Scientist: The target is the SCP2 sterol-binding domain-containing protein from Lichenicola, possibly just one domain of it.

Target sequence: MSETQEIIEAIKEKSQLLSTLGHRVRIDLKDAGSILIDATEPDVAVTEADEDTEAETIITLSSENMQKLLSGKLNAMWAYTLGQLKIEGSQGVALKLSSLLKD

Starting minibinder: SNYSDEELKKLFYKLVKSAFALAEVSGDPKAIRLRKRIKRYAKDKRAVIRLTKRLLRRFGVELELKDERVEEIFFEAFLEYIKEAQ

Backbone model:
Amino acid sequence: MSETQEIIEAIKEKSQLLSTLGHRVRIDLKDAGSILIDATEPDVAVTEADEDTEAETIITLSSENMQKLLSGKLNAMWAYTLGQLKIEGSQGVALKLSSLLKD
Amino acid sequence: SNYSDEELKKLFYKLVKSAFALAEVSGDPKAIRLRKRIKRYAKDKRAVIRLTKRLLRRFGVELELKDERVEEIFFEAFLEYIKEAQ
């Protein structure tokens, strides 16, 4: 299983919490693939994507930092402030998603 | 570790902006009330610092302002954000 697929499976474990996001977000892993989180409907879809997959908000970070976010070892607001995480589109949506993922 | 005043101001600007952005979409009534109070007392440096620290704590960020120079840089960044957000 690829590192991208492992992260997808970890995010899927949070699917019930993600249903409250209400937005379409792409995560670009600098050292791996891209992930689409489509929470625009109650059945949240978390799928492998590419850099051409459209989303209003795009979060870019390393797979290592993504795993730290998922485990609660890295705070998304600090990561963004320090340049470890890049956001295109809505900062609020990106930070809300990150908050939902940490548990 | 050794941030210039300009770099530190940029960091604080991003931090304030992201805290306000998250408060707006979070659905957390306490965060929303804190954001409103900070705006109300925006010219009171001590109040801004105290209330912003409280808001950041709700999002897992513990802000430490070591001395008066750093507090002043933080307040300048905050005022710049508020001016641009109108």

The structures here are models, so every effect on binding is a prediction rather than a measurement.

What do the binder swaps A19P, L22D and F59V do together?

Colleague: They give a large predicted loss, with no reliable placement on the target. All three original residues contact target M77. Proline can disrupt helix 1, aspartate adds charge and valine removes a ring, so any could be responsible.

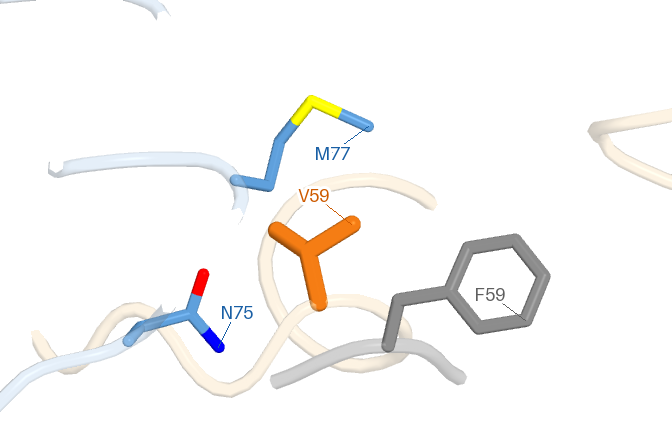
F59V near target N75 and M77, with the old side chain gray, the new one orange and target residues blue. Throughout, dashed lines are the polar contacts of just the one model drawn; the text goes by what most predictions agree on, which may be fewer bonds.

Scientist: What about V61A, in the binder's loop?

Colleague: That mutant is inferior by the score. Valine rests against target M77 and W78, while alanine only grazes N75 and W78. Binder G60, E62 and L63 pick up contacts, but apparently cannot replace valine's nonpolar bulk.

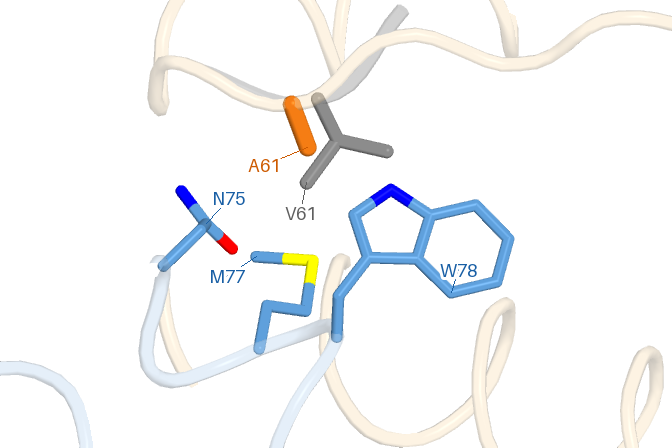
V61A with target N75, M77 and W78.

Scientist: And I82Y, in helix 4?

Colleague: It is a predicted gain and becomes the parent. Neither side chain keeps contact with the target. Binder L15 now reaches target T81, but the contacts leave the cause unclear.

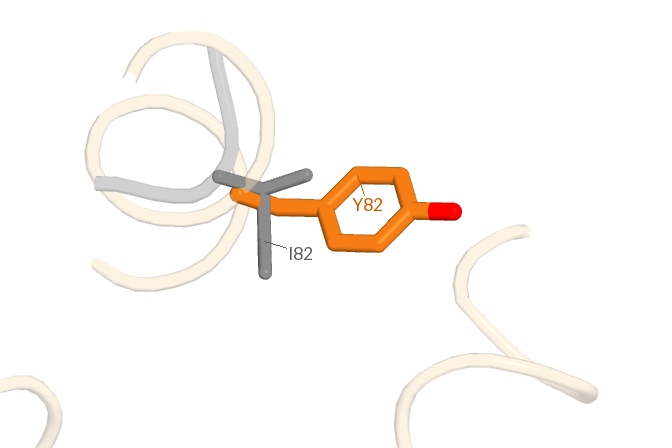
I82Y, with no target residue close enough to draw.

Scientist: How does R54E fare in helix 3?

Colleague: It is level by the score, so the parent stays. Neither residue engages the target, which may explain why reversing the charge is tolerated. Binder K14 adds a hydrogen bond to target T81's backbone, while L15 loses its contact with T81.

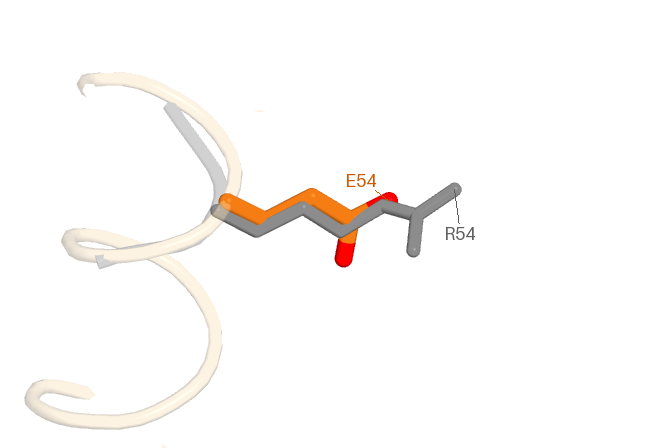
R54E, with no target residue near enough to show.

Scientist: Suppose helix 1 takes V16T, K17S and F20L.

Colleague: This mutant is far superior by the score and becomes the parent. Positions 16 and 20 make no lasting target contact before or after. K17 only brushes target Q91, whereas S17 hydrogen-bonds to it, as does the backbone of binder S18. Binder L15 lets go of target M77. A short polar side chain may let Q91 approach the helix, though this mutant alone cannot divide the credit.

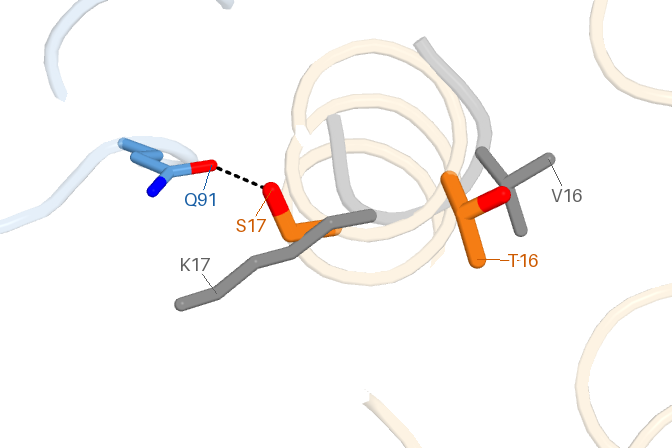
K17S and V16T with target Q91.

Scientist: What happens with L15N, L22S and V25E?

Colleague: The predicted loss is large, and the complex is uncertain. In the parent, L15 meets target W78 and T81, L22 meets M77, L95 and K96, and V25 meets G92 and K96. Making this stripe of helix 1 polar probably removes favorable hydrophobic burial.

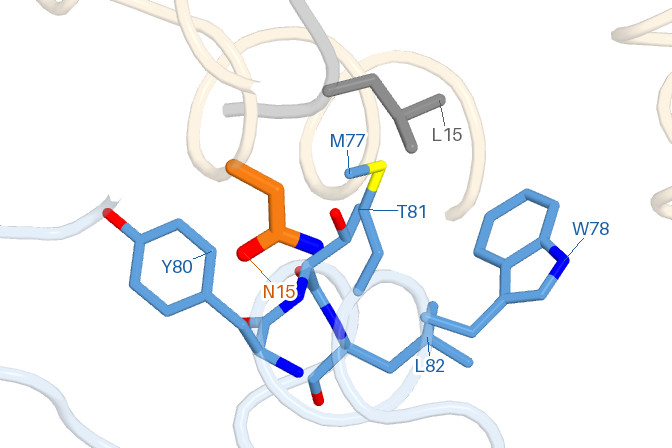
L15N overlaid on the parent's pose, with target M77, W78, Y80, T81 and L82.

Scientist: How about L11I, L15F and L22I?

Colleague: That is far inferior by the score. I11 keeps target T81 and adds L82, F15 trades T81 for M77, and I22 trades M77 and K96 for Q91. Binder A19 loses target M77, and both hydrogen bonds to Q91 disappear. All three swaps stay hydrophobic, so shape seems to matter too.

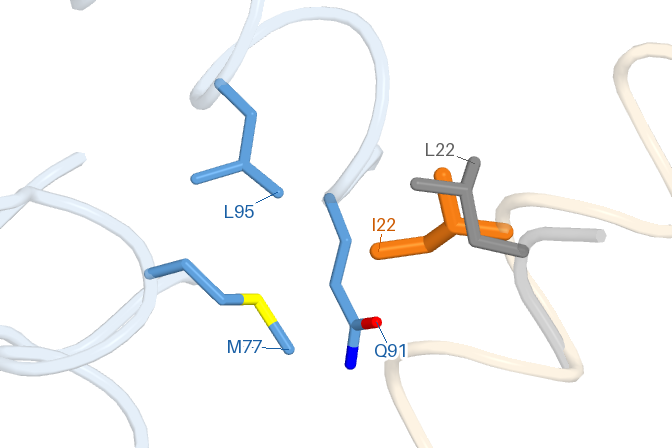
L22I, with the old binder overlaid on the new pose, near target M77, Q91 and L95.

Scientist: What do A19G, A21G and L56A do?

Colleague: They bring a large predicted loss, without a dependable binding arrangement. A19 lies against target M77 and A21 against Q91, while L56 skims M77. Glycines remove those methyl groups and can loosen a helix, and trimming L56 might weaken the binder's core.

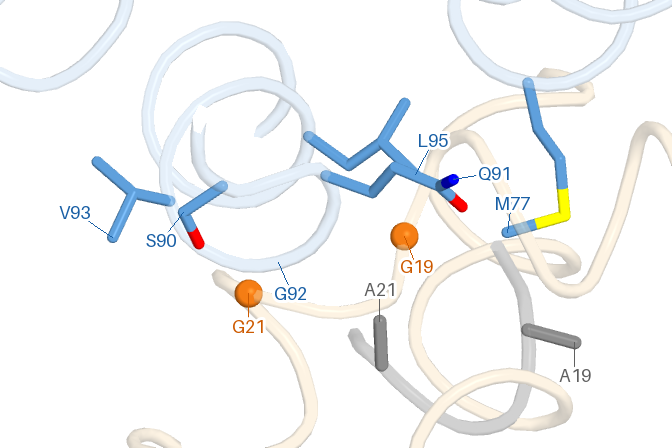
A21G and A19G on the parent's pose, with target M77, Q91 and neighbors.

Scientist: And G60Y in the loop?

Colleague: By the score it is far inferior, and its placement is unresolved. G60 has only glancing contact with target N75. Tyrosine may crowd that spot, or the loop may need backbone angles that glycine adopts most easily.

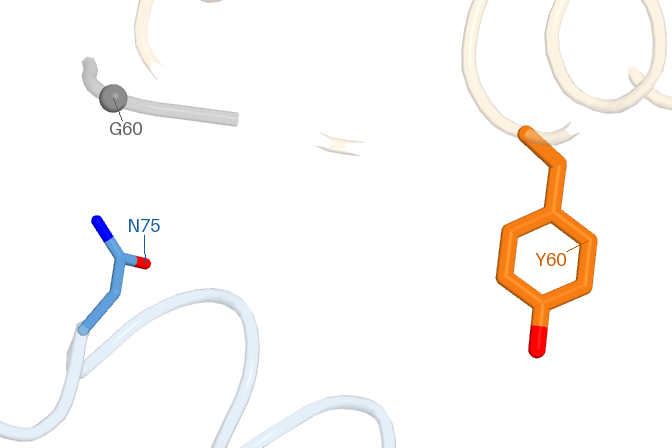
G60Y on the parent's pose, with target N75.

Scientist: What does F59Y change?

Colleague: There is no clear predicted gain or loss, so F59 stays. Both rings at this helix 3 position contact target M77, and the backbone hydrogen bond to N75 persists, although binder L22 loses M77. The extra hydroxyl appears tolerated.

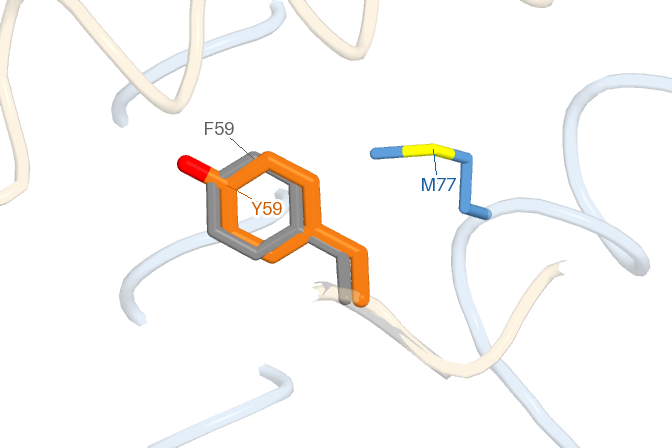
F59Y with target M77.

Scientist: What about S17K?

Colleague: Restoring lysine is a large predicted loss. It leans against target Q91 without serine's hydrogen bond, and binder S18 loses both its Q91 bond and its contact with Y80. Binder K14 and L15 gain contacts with target T81 and M77, apparently too little to compensate. Since T16 and L20 remain, this isolates S17 as important and suggests it drives much of the earlier gain.

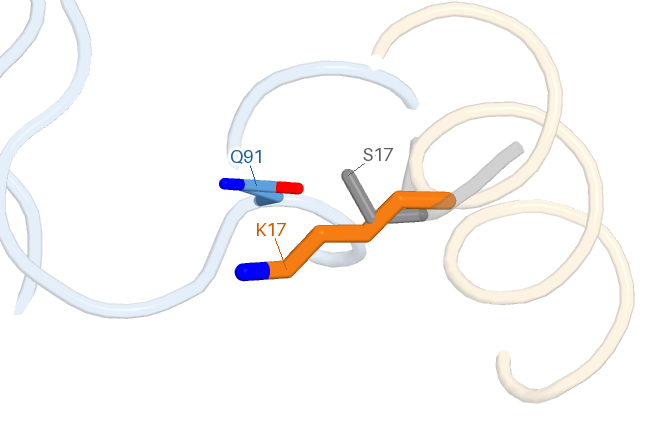
S17K with target Q91.

Scientist: How do K14W, S17N and L22M fare?

Colleague: The mutant is far inferior by the score, with no trustworthy complex. K14 lies along target Y80 and T81 and hydrogen-bonds to Y80's backbone, a reach tryptophan may not reproduce. The other swaps alter the partners of target Q91 and the M77/L95 patch, so the blame cannot be assigned.

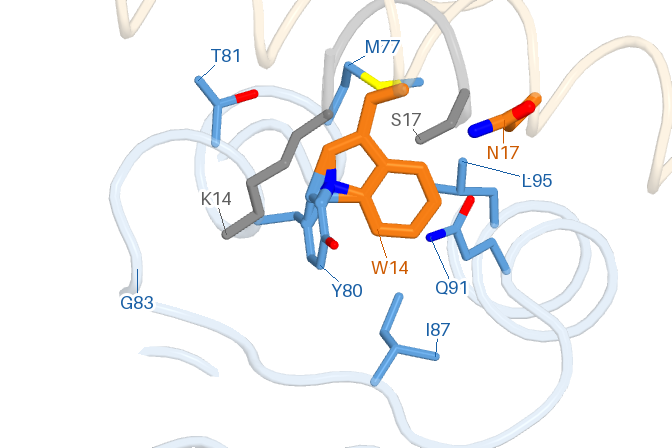
K14W and S17N with target Y80, T81, Q91 and neighbors.

Scientist: And L56D alone, in helix 3?

Colleague: A large predicted loss follows, and the models settle on no convincing fit. L56 hardly meets target M77, so that contact explains little. Aspartate may put a charge where the binder's helices need nonpolar packing.

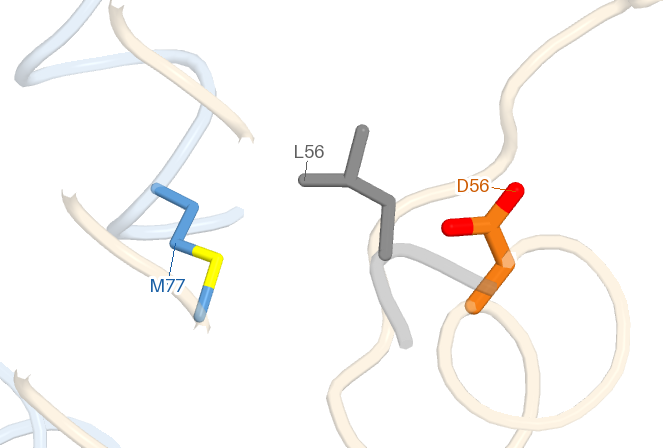
L56D with target M77.

Scientist: What comes of L15R, S18A and L56R?

Colleague: They are far inferior by the score, leaving the docking uncertain. Arginines put bulky charges where L15 meets target W78 and T81 and where L56 borders M77. S18 nestles against target M77 and Y80. Its bond to Q91 uses the backbone, so alanine could in principle keep it.

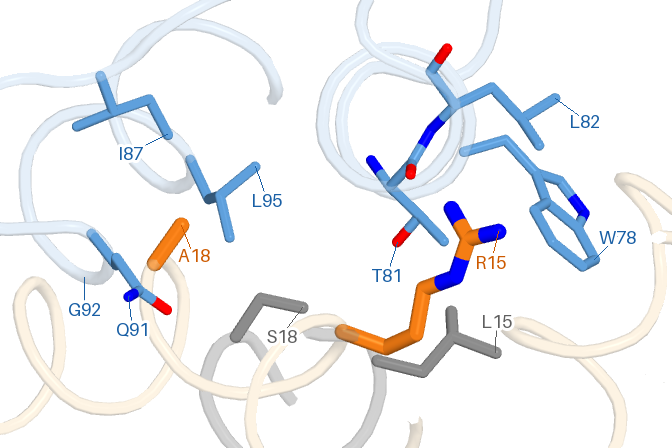
S18A and L15R on the parent's pose, with target W78, T81, Q91 and neighbors.

Scientist: Take A19F, L22V and V25E.

Colleague: The predicted loss is large, with no credible binding mode. Phenylalanine may overfill A19's space beside target M77, and valine may fall short of L22's reach across M77 and L95. Glutamate could pair with target K96, but it replaces V25's nonpolar contact with G92 and K96.

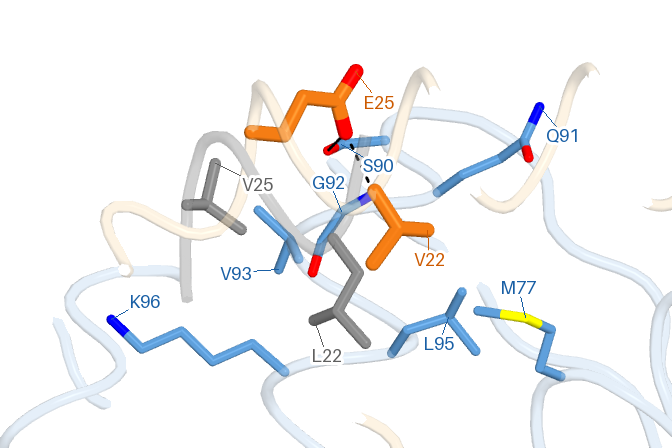
L22V and V25E with target M77, G92, L95, K96 and neighbors.

Scientist: What about V25W, S26D and V61H?

Colleague: This mutant is far inferior by the score and cannot be placed with confidence. Tryptophan may be too big for V25's site at target G92, and histidine too polar for V61's at M77 and W78. S26 just grazes target K96, and any attraction from aspartate does not rescue the combination.

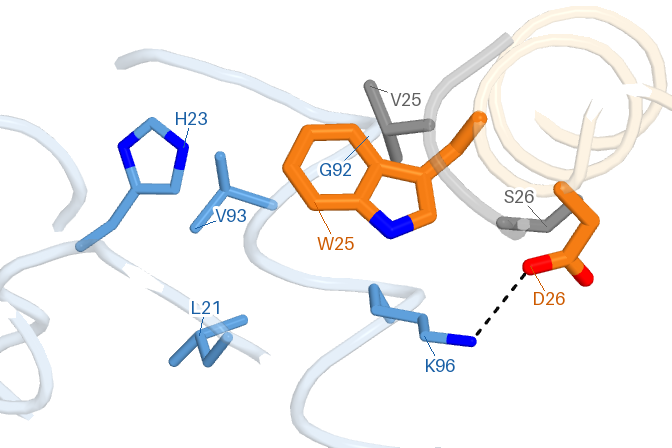
V25W and S26D with target G92, K96 and neighbors.

Scientist: And L11H, L15Q and F59L?

Colleague: Together they make a large predicted loss, with the binder's position in doubt. L11 and L15 cover target T81, and L15 also covers W78, so polar replacements probably suit them poorly. F59L also removes the ring beside target M77, and these effects cannot be separated.

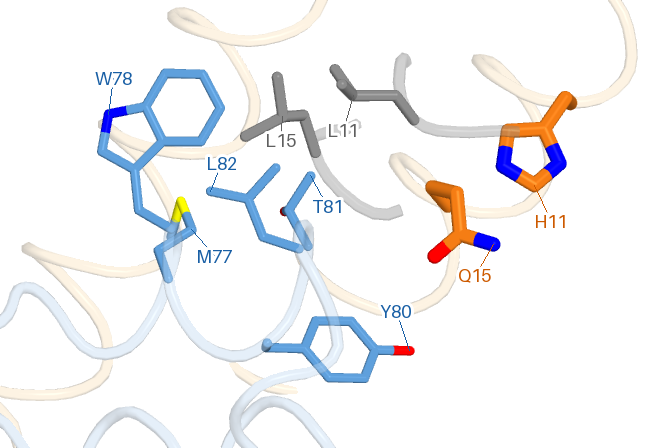
L15Q and L11H on the parent's pose, with target W78, T81 and neighbors.

Scientist: What does L22K do?

Colleague: It is far inferior by the score, and no reliable complex emerges. Leucine spans target M77, L95 and K96. Lysine would bring a positive charge onto a nonpolar patch beside another lysine, a plausible reason why this swap alone is so costly.

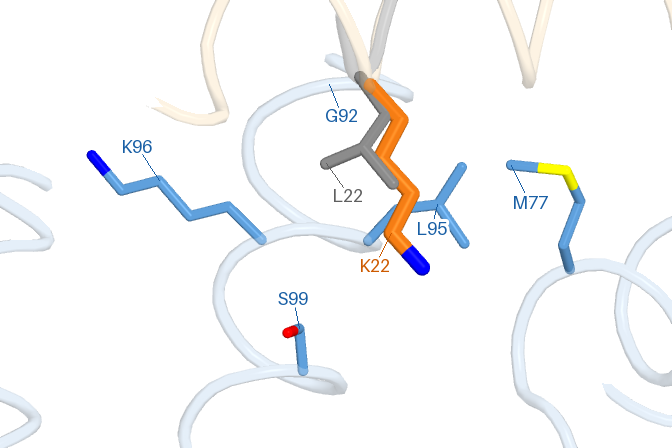
L22K on the parent's pose, with target M77, L95, K96 and neighbors.

Scientist: Which design comes out best?

Colleague: The parent carrying V16T, K17S, F20L and I82Y. It is far superior to the start by the score, with a confidently predicted interface.

Final sequence: SNYSDEELKKLFYKLTSSALALAEVSGDPKAIRLRKRIKRYAKDKRAVIRLTKRLLRRFGVELELKDERVEEIFFEAFLEYYKEAQ

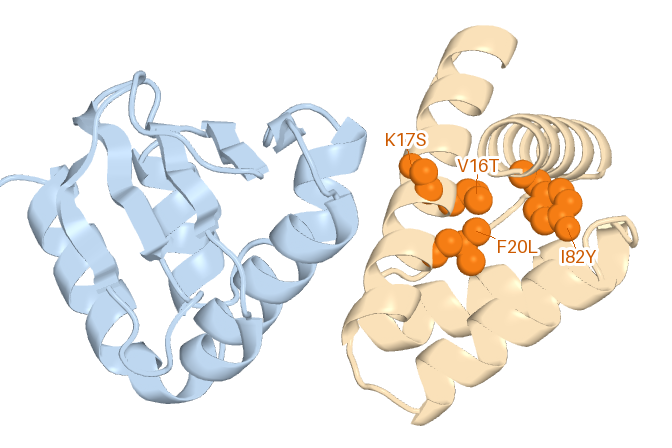
The final complex, with the target pale blue, the binder pale orange and changed side chains as orange spheres.

Scientist: What does this target want from a binder?

Colleague: The predictions favor a closely fitting nonpolar face on helix 1. Binder L11 and L15 cover the target's W78/T81 region, small A19 and A21 sit against M77 and Q91, and L22 and V25 extend toward L95 and K96. Binder V61 and an aromatic ring at 59, phenylalanine or tyrosine, complete the cover of target M77.

Polar contacts also help position the binder. Serine at 17 and the backbone of S18 bond to target Q91, while K14 bonds to target Y80's backbone.

Single swaps argue against lysine at binder positions 17 and 22, aspartate at 56, tyrosine at 60 and alanine at 61. Combined swaps suggest, less specifically, avoiding polar or reshaped side chains on the nonpolar face, and proline or glycine within helix 1.